# An antibody Fv against NADH dehydrogenase assembly factor 3

## The starting interface

The starting design was an antibody Fv modelled against a helical patch and neighbouring loops of NADH dehydrogenase [ubiquinone] 1 alpha subcomplex assembly factor 3, from Pseudomonadota.

Target: MELTQEINSDRPMIQSYDASGVTVSGRLFAESFILMPHDTYPQIWAIEKFQDISTDVLDALFCTPWEALLLGTGSEHHLPGPDLLKLMARRNRTIDFMPSRSACATFNLLSMDRREVATAVILPLGH

Starting design: VH: QVQLVQSGSELKKPGASVRISCKASGYEDIPSAVNWVRQAPGQGLEWMGWINVYNGEPTYAQAFTGRFVFSLDTSVNTAYLQINSLEAGDTAVYYCARYNIITPRRSMYWGQGTLVTVSS VL: QSALTQPPSASGSPGQSVTISCTGTSSDVGNFKYISWYQQHPGSAPKLIIYEAKKRASGVPDRFSGSKSGNTASLTVSGLQAEDEADYYCSSRADSDTYVFGGGTKLTVL

In silico complex, binder last:
């Protein structure tokens, strides 16, 4: 069971996150999703596990508008391998990798602080 | 969901310039880079490079770091390839292409190709 | 010069299997984690068939399969049909910013 933050009507849209999924703006999402800065609703992301993250997937994310992007790696923490690290260095932009629960919590904090934050969350969250 | 529609064929003389357009039609939830690919008559595919649709930053393959210019007009969802100082060897079909990573199982969209013929 | 080498042609009869190879000639492309396969019919744009060495693109039938071993990737077309007659290209990243195509293989269905 994951503690949920009460979200003020003027603040980020992630309302709860637990083993059944992530609730955004009154809707439950049980599949991986991307939520861009200022989007009301997430978009379904065709990524099921961290091993699906390729350099092409990362390059697509680098083509989107954000100051910080939080990549939720699923129920377990995964670190980017050498090819992803090299790509981030070449783009002079960094994507932050963390467990998906942490990505949801951090997104809310940064969005409440009016940061231009995006999150790309791999589901499921696990226990 | 996304179609890439390219401008029509071009017949040009050596030394001229040409600009090929690649317009995305339909909706695209998360835009991706636009790749450019050349195919000379009877030859294989050559990757020319790509352009980042967020910041307009191009990356060129080494063979294409001169007379070839990628650009964007995001107000009309259109990418451009300009070829300056055309040579007979520039006669080819030019394709634009994009990945779609949002839907299940990846797919790639290609434009229909633009034939550029350089002839005196 | 291409860092990916393909045979210039391959052939098979309807219902048979044909395998097309793609061999890396540079350490930059030898990982083959990101190898893709494209099919191109005459007068048409290429179509992505296989990505990440083994994964089928959307709408691609199960009779197309990819594999890799060492510096070689393979595309296998089983249950060969007349519409499989086309050019086939492998493609991979030469580094994080660039891509390369193989020279292509013309598949003939006899």
């Amino acid at each position: 069971m994951e503690l949920t933050q009460e979200i003020n009507s003027d603040r980020p849209m992630i309302q709860s996150y637990d083993a059944s999924g992530v609730t955004v703006s009154g809707r439950l999402f049980a599949e991986s999703f991307i939520l861009m800065p200022h989007d009301t609703y997430p978009q379904i992301w065709a990524i099921e596990k961290f091993q699906d993250i390729s350099t092409d997937v990362l390059d697509a994310l680098f083509c989107t508008p954000w100051e910080a992007l939080l990549l939720g790696t699923g129920s377990e923490h995964h670190l980017p391998g050498p090819d992803l690290l090299k790509l981030m260095a070449r783009r002079n932009r960094t994507i932050d990798f963390m467990p998906s629960r942490s990505a949801c919590a951090t997104f809310n904090l940064l969005s409440m602080d009016r940061r231009e934050v995006a999150t790309a969350v791999i589901l499921p969250l696990g226990h | 969901q996304v179609q890439l529609v390219q401008s029509g064929s071009e017949l040009k003389k050596p030394g001229a310039s040409v600009r090929i357009s690649c317009k995305a039609s339909g909706y695209e939830d998360i835009p991706s880079a636009v790749n450019w690919v050349r195919q000379a008559p009877g030859q294989g595919l050559e990757w020319m490079g790509w352009i980042n649709v967020y910041n307009g930053e191009p990356t060129y393959a080494q063979a294409f770091t001169g007379r070839f210019v990628f650009s964007l007009d995001t107000s009309v969802n259109t990418a451009y390839l300009q070829i300056n100082s055309l040579e007979a060897g520039d006669t080819a079909v030019y394709y634009c292409a994009r990945y779609n990573i949002i839907t299940p199982r990846r797919s790639m969209y290609w434009g229909q190709g633009t034939l550029v013929t350089v002839s005196s | 010069q291409s860092a990916l080498t393909q045979p210039p042609s391959a052939s098979g009869s309807p219902g048979q299997s044909v395998t097309i190879s793609c061999t890396g000639t540079s350490s930059d492309v030898g990982n083959f984690k990101y190898i893709s396969w494209y099919q191109q019919h005459p007068g048409s744009a290429p179509k992505l068939i296989i990505y990440e060495a083994k994964k089928r693109a959307s709408g691609v039938p199960d009779r197309f399969s990819g594999s890799k071993s060492g510096n070689t990737a393979s595309l296998t077309v089983s249950g060969l049909q007349a519409e499989d007659e086309a050019d086939y290209y492998c493609s991979s990243r030469a580094d994080s910013d660039t891509y390369v195509f193989g020279g292509g293989t013309k598949l003939t269905v006899l």

Binder residues are labelled HC (heavy chain) or LC (light chain), and unlabelled residues belong to the target. Numbering is sequential along each chain. All structures were predicted, and the effect of each mutation was judged from the computed interface rather than measured.

The first two HC loops lay against Ile34, Gln43 and the stretch from Phe62 to Pro65, while the third covered Asp56, Val57 and Ala60. The LC supplied salt bridges to Asp52, Asp56, Asp59, Asp83, Arg90 and Arg91.

## The Asp56 to Cys63 helix and the Ala46 loop

Variant 1 changed HC serine 32 to asparagine and LC tyrosine 99 to proline. The serine had grazed Cys63, and the tyrosine had rested against Asp56 and hydrogen-bonded to it. The variant greatly underperformed the starting design in silico. The model could not place it reliably, so its contacts were unknown. Proline may have distorted the loop, or asparagine may have fitted poorly.

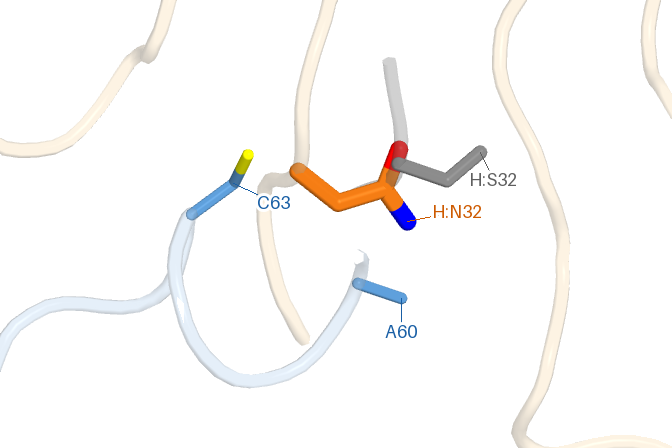
HC serine 32 to asparagine near Ala60 and Cys63, with the old side chain gray, the new one orange and target residues blue. Here and below, any dashes link polar atoms that lie close in one sampled model; the text counts only contacts that most of the models share.

Variant 2 changed HC serine 32 to arginine, beside Cys63, and HC tyrosine 54 to phenylalanine, where the ring had covered Cys63, Thr64 and Pro65. By the model, it was far less likely to bind. Again no dependable pose emerged. A second setback involving HC Ser32 suggested limited room there, although the missing tyrosine hydroxyl could also have mattered.

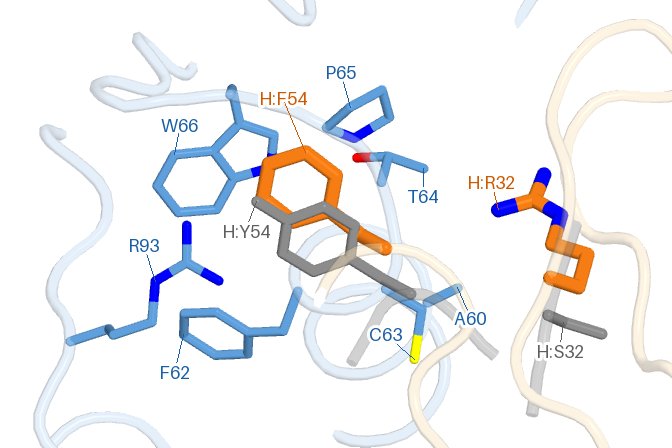
HC serine 32 to arginine and HC tyrosine 54 to phenylalanine, with Ala60, Phe62 to Trp66, and Arg93.

Variant 3 changed HC threonine 103 to glycine and LC tyrosine 99 to arginine. The threonine had brushed Ala46, and the tyrosine had hydrogen-bonded to Asp56. This pair greatly outperformed the start in silico and became the running best. HC Gly103 formed backbone hydrogen bonds with Ile44 and Ala46, while LC Arg99 made a salt bridge with Asp56. Glycine's flexibility plausibly let the backbones meet, and arginine suited the acidic helix, but their contributions could not be separated.

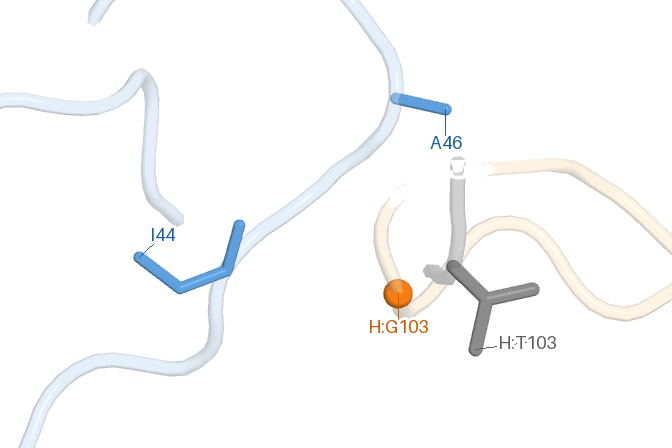
HC threonine 103 to glycine, with Ile44 and Ala46.

Variant 4 changed HC isoleucine 101 to phenylalanine and HC proline 104 to asparagine. The isoleucine had contacted Ala60 and shared a backbone hydrogen bond with Ala46, which the proline skimmed. The mutations were expected to hurt badly and were dropped. HC Phe101 lay across Asp56, Val57 and Ala60 without the backbone bond, and HC Asn104 only brushed Glu31 and Ala46. The bulky ring or the loss of proline's rigidity may have displaced the loop.

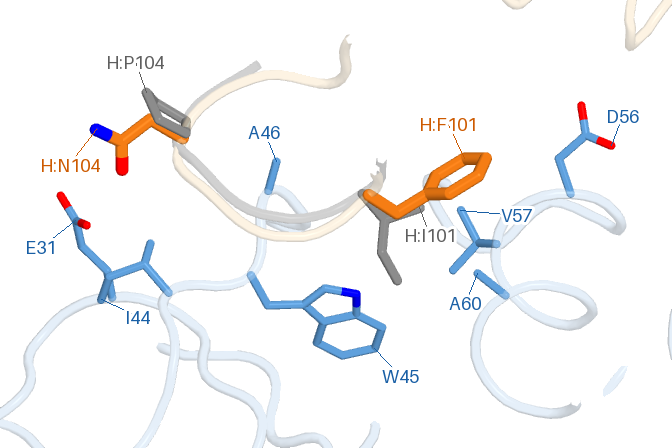
HC isoleucine 101 to phenylalanine and HC proline 104 to asparagine, with Glu31, Ala46, Asp56, Val57 and Ala60.

## The Cys63 and Arg90 surfaces

Variant 5 changed HC alanine 33 to proline and LC serine 96 to isoleucine. The original residues had scarcely reached Cys63 and Arg90, respectively. The variant was more likely to bind, by the model, and became the running best. HC Pro33 settled against Asp59 and Cys63, and LC Ile96 against Asp83, Lys86, Leu87 and Arg90. Both added nonpolar contact, and proline may also have steadied its loop.

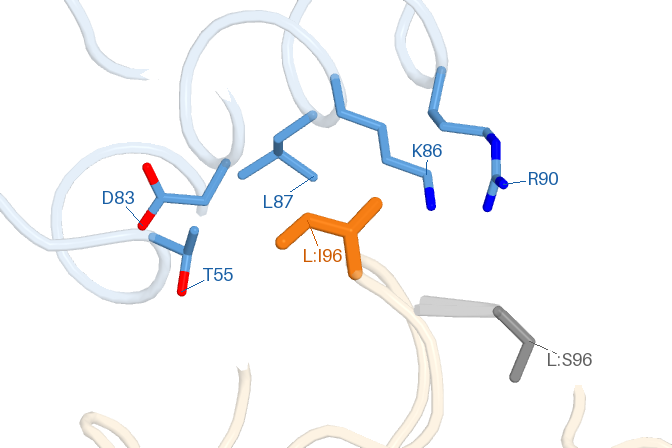
LC serine 96 to isoleucine near Asp83, Lys86, Leu87 and Arg90, with the old binder overlaid on the new pose.

Variant 6 changed LC tyrosine 34 to leucine and LC aspartate 97 to valine. The tyrosine had contacted Ser54 and Thr55 and hydrogen-bonded to Asp83, while the aspartate had paired with Arg90. Performance in silico was about level, and the running best was retained. LC Leu34 made only glancing contacts, whereas LC Val97 leaned on Arg90 and Arg91. Either the polar bonds contributed little or the new packing offset their loss.

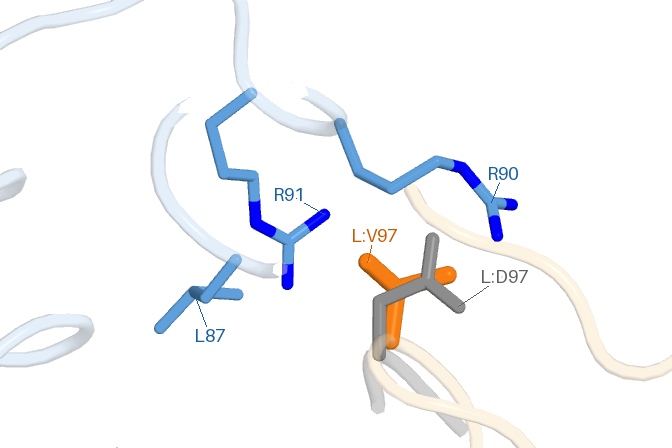
LC aspartate 97 to valine, with Leu87, Arg90 and Arg91.

Variant 7 changed HC asparagine 52 to leucine and HC tyrosine 99 to lysine. The asparagine had touched Cys63 and hydrogen-bonded to the Phe62 backbone, and the tyrosine had lain against Asp56. The pair was expected neither to help nor to hurt and was not kept. HC Leu52 contacted Cys63 and Arg91. HC Lys99 gained a salt bridge to Asp56 as LC Arg93 lost its own, so the new charge may merely have replaced an existing partner.

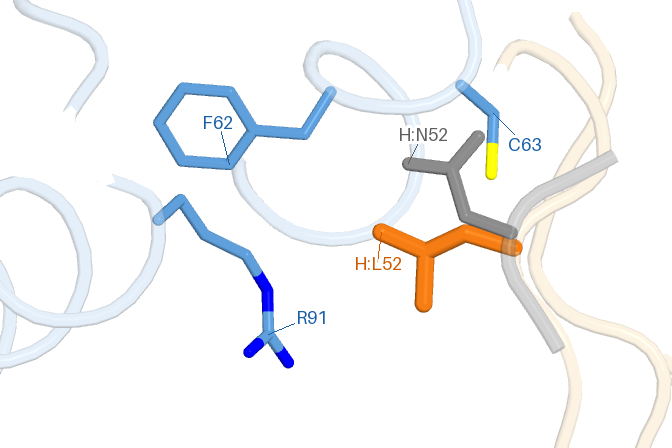
HC asparagine 52 to leucine, with Phe62, Cys63 and Arg91.

Variant 8 changed HC serine 32 to leucine and HC threonine 59 to serine. The old serine had skimmed Ala60 and Cys63, and the threonine had hydrogen-bonded to Arg91. The variant underperformed the running best in silico by a wide margin. HC Leu32 hardly met Ala60, HC Ser59 had no stable contact, and HC Pro31 lost its packing against Cys63 and Thr64. This again suggested that enlarging HC Ser32 disturbed the loop, although that change was never tested alone.

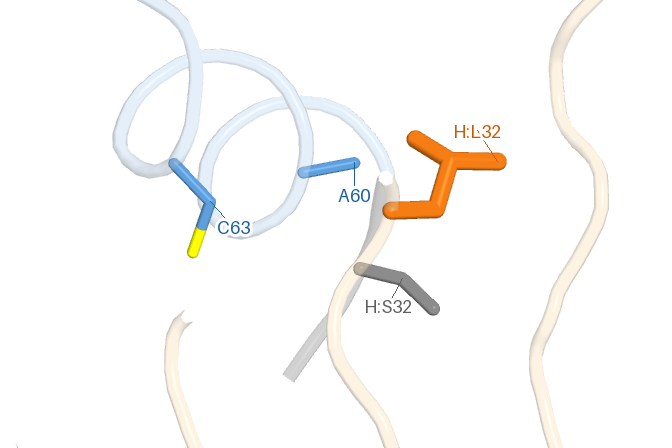
HC serine 32 to leucine, with Ala60 and Cys63.

Variant 9 changed HC tyrosine 99 to phenylalanine, against Asp56, and returned LC isoleucine 96 to serine, where it had covered Asp83, Lys86, Leu87 and Arg90. By the model, it was about as likely to bind, and the running best stood. HC Phe99 still contacted Asp56, while LC Ser96 only grazed Arg90. This hinted that HC Pro33 had mattered more in variant 5, unless phenylalanine compensated here.

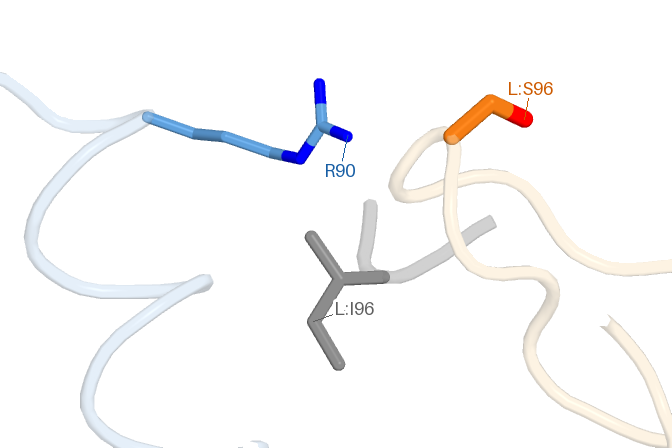
LC isoleucine 96 to serine near Arg90, with the old binder overlaid on the new pose.

## The Gln43 to Glu48 loop

Variant 10 changed HC isoleucine 102 to leucine and HC proline 104 to arginine. Both had engaged Ala46, the isoleucine through a backbone hydrogen bond and the proline through packing. The variant outperformed the running best in silico and replaced it. HC Leu102 kept the backbone bond and added contacts with Gln43 and Trp45, while HC Arg104 formed a salt bridge with Glu48. Better shape matching, charge pairing or both probably contributed.

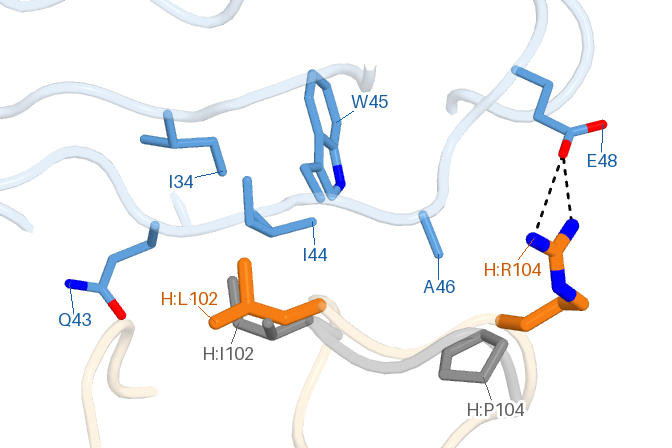
HC isoleucine 102 to leucine and HC proline 104 to arginine, with Gln43, Trp45, Ala46 and Glu48.

## The Thr64 and Thr55 flanks

Variant 11 changed HC proline 31 to methionine and HC tyrosine 54 to leucine. Both had rested on Cys63 and Thr64, with the tyrosine also reaching Pro65 and Arg93. The mutations were expected to hurt and were discarded. HC Met31 made only faint contacts, and HC Leu54 no longer reached Arg93. Farther away, HC Leu102 lost its Trp45 and Ala46 interactions and HC Arg104 its salt bridge, suggesting a wider shift in the pose.

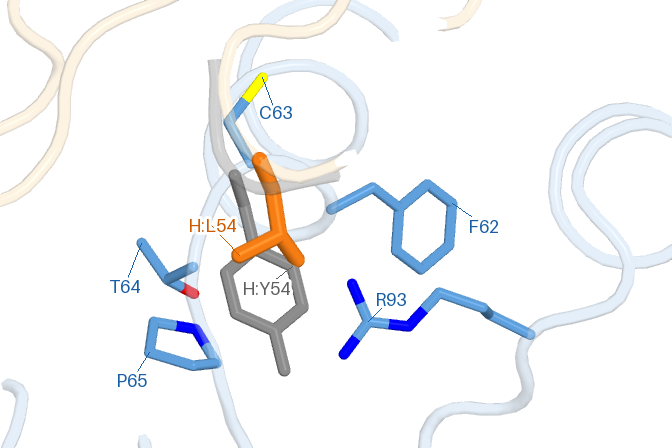
HC tyrosine 54 to leucine, with Phe62 to Pro65 and Arg93.

Variant 12 changed LC tyrosine 34 to threonine and LC isoleucine 96 to histidine. The tyrosine had engaged Ser54, Thr55 and Asp83, and the isoleucine Lys86, Leu87 and Arg90. The variant underperformed in silico and was set aside. LC Thr34 just brushed Thr55, LC His96 contacted Asp83 and Lys86, and the same HC Leu102 and HC Arg104 interactions disappeared. Both LC positions had tolerated other replacements, so lost local contacts alone did not explain the result.

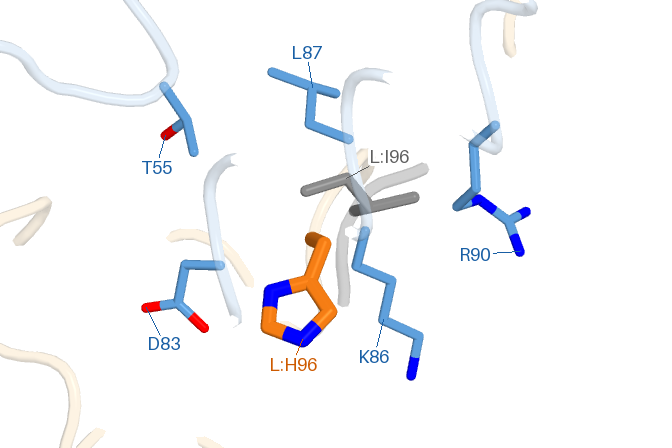
LC isoleucine 96 to histidine, with Asp83, Lys86, Leu87 and Arg90.

Variant 13 changed HC isoleucine 30 to tyrosine and LC arginine 93 to isoleucine. The old isoleucine had touched Ile34 and Thr64. The arginine had bonded to Thr55, Asp56 and Asp59, despite lying near the like-charged Arg91. By the model, the variant was less likely to bind than the running best. HC Tyr30 covered Met36, Ala60, Leu61 and Thr64, but LC Ile93 scarcely met the target. The lost salt bridges may have outweighed any gain in packing.

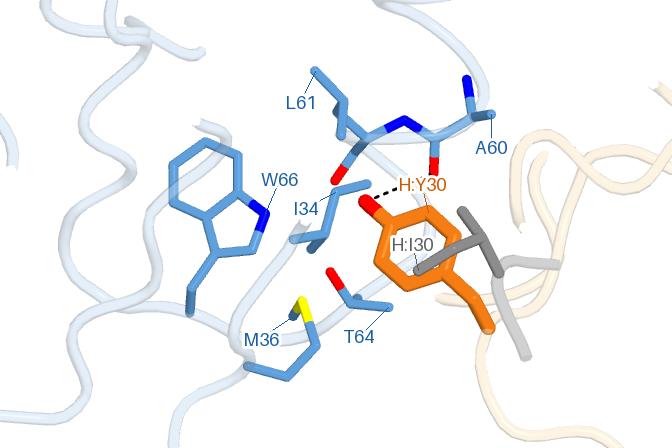
HC isoleucine 30 to tyrosine, with Ile34, Met36, Ala60, Leu61 and Thr64.

Variant 14 changed HC proline 31 to serine and HC tyrosine 54 to lysine, replacing residues that together covered Cys63 to Pro65 and Arg93. It underperformed in silico and was not adopted. HC Ser31 touched the target only lightly, HC Lys54 kept just Cys63 and Pro65, and HC Asn52 lost its bond to Phe62. As in variant 11, flexible side chains seemed to fit this surface less well than the two rings.

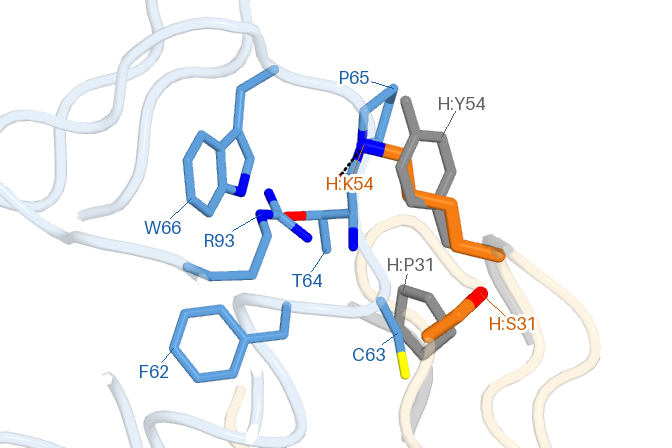
HC proline 31 to serine and HC tyrosine 54 to lysine, with Phe62 to Trp66 and Arg93.

## The whole interface

The best design was variant 10, which greatly outperformed the start in silico. Its accumulated mutations gave HC Pro33, HC Leu102, HC Gly103, HC Arg104, LC Ile96 and LC Arg99.

Final design: VH: QVQLVQSGSELKKPGASVRISCKASGYEDIPSPVNWVRQAPGQGLEWMGWINVYNGEPTYAQAFTGRFVFSLDTSVNTAYLQINSLEAGDTAVYYCARYNILGRRRSMYWGQGTLVTVSS VL: QSALTQPPSASGSPGQSVTISCTGTSSDVGNFKYISWYQQHPGSAPKLIIYEAKKRASGVPDRFSGSKSGNTASLTVSGLQAEDEADYYCSSRADIDTRVFGGGTKLTVL

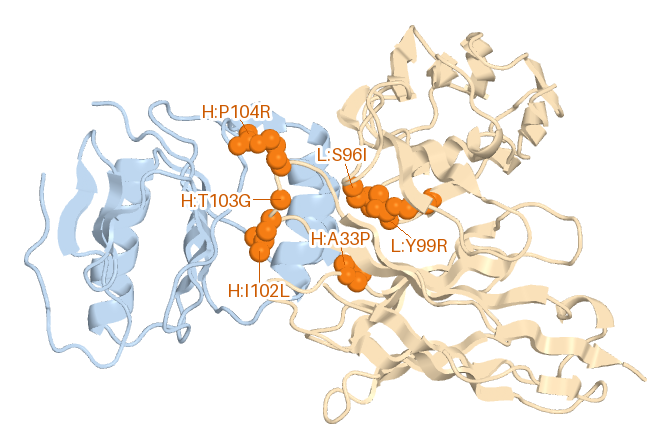
The final complex, with the target pale blue, the binder pale orange and side chains that differ from the start as orange spheres.

The predictions favored positive charge facing Asp56 and Asp59, supplied by LC Arg93, LC Arg99 and HC Arg106, with no evident benefit from a further lysine. Along the Gln43 to Glu48 loop, they favored leucine, glycine and arginine at HC positions 102 to 104, combining packing, backbone pairing and a salt bridge. Around Cys63, they favored rings at HC Pro31, HC Pro33 and HC Tyr54, with a small residue at HC position 32.

Because mutations came in pairs, these preferences remained inferences. HC positions 52 and 99 and LC positions 34, 96 and 97 appeared to tolerate some substitution. The predictions argued against enlarging HC Ser32, replacing the rings near Cys63 with flexible side chains, placing a bulky aromatic at HC position 101, or removing the charge of LC Arg93.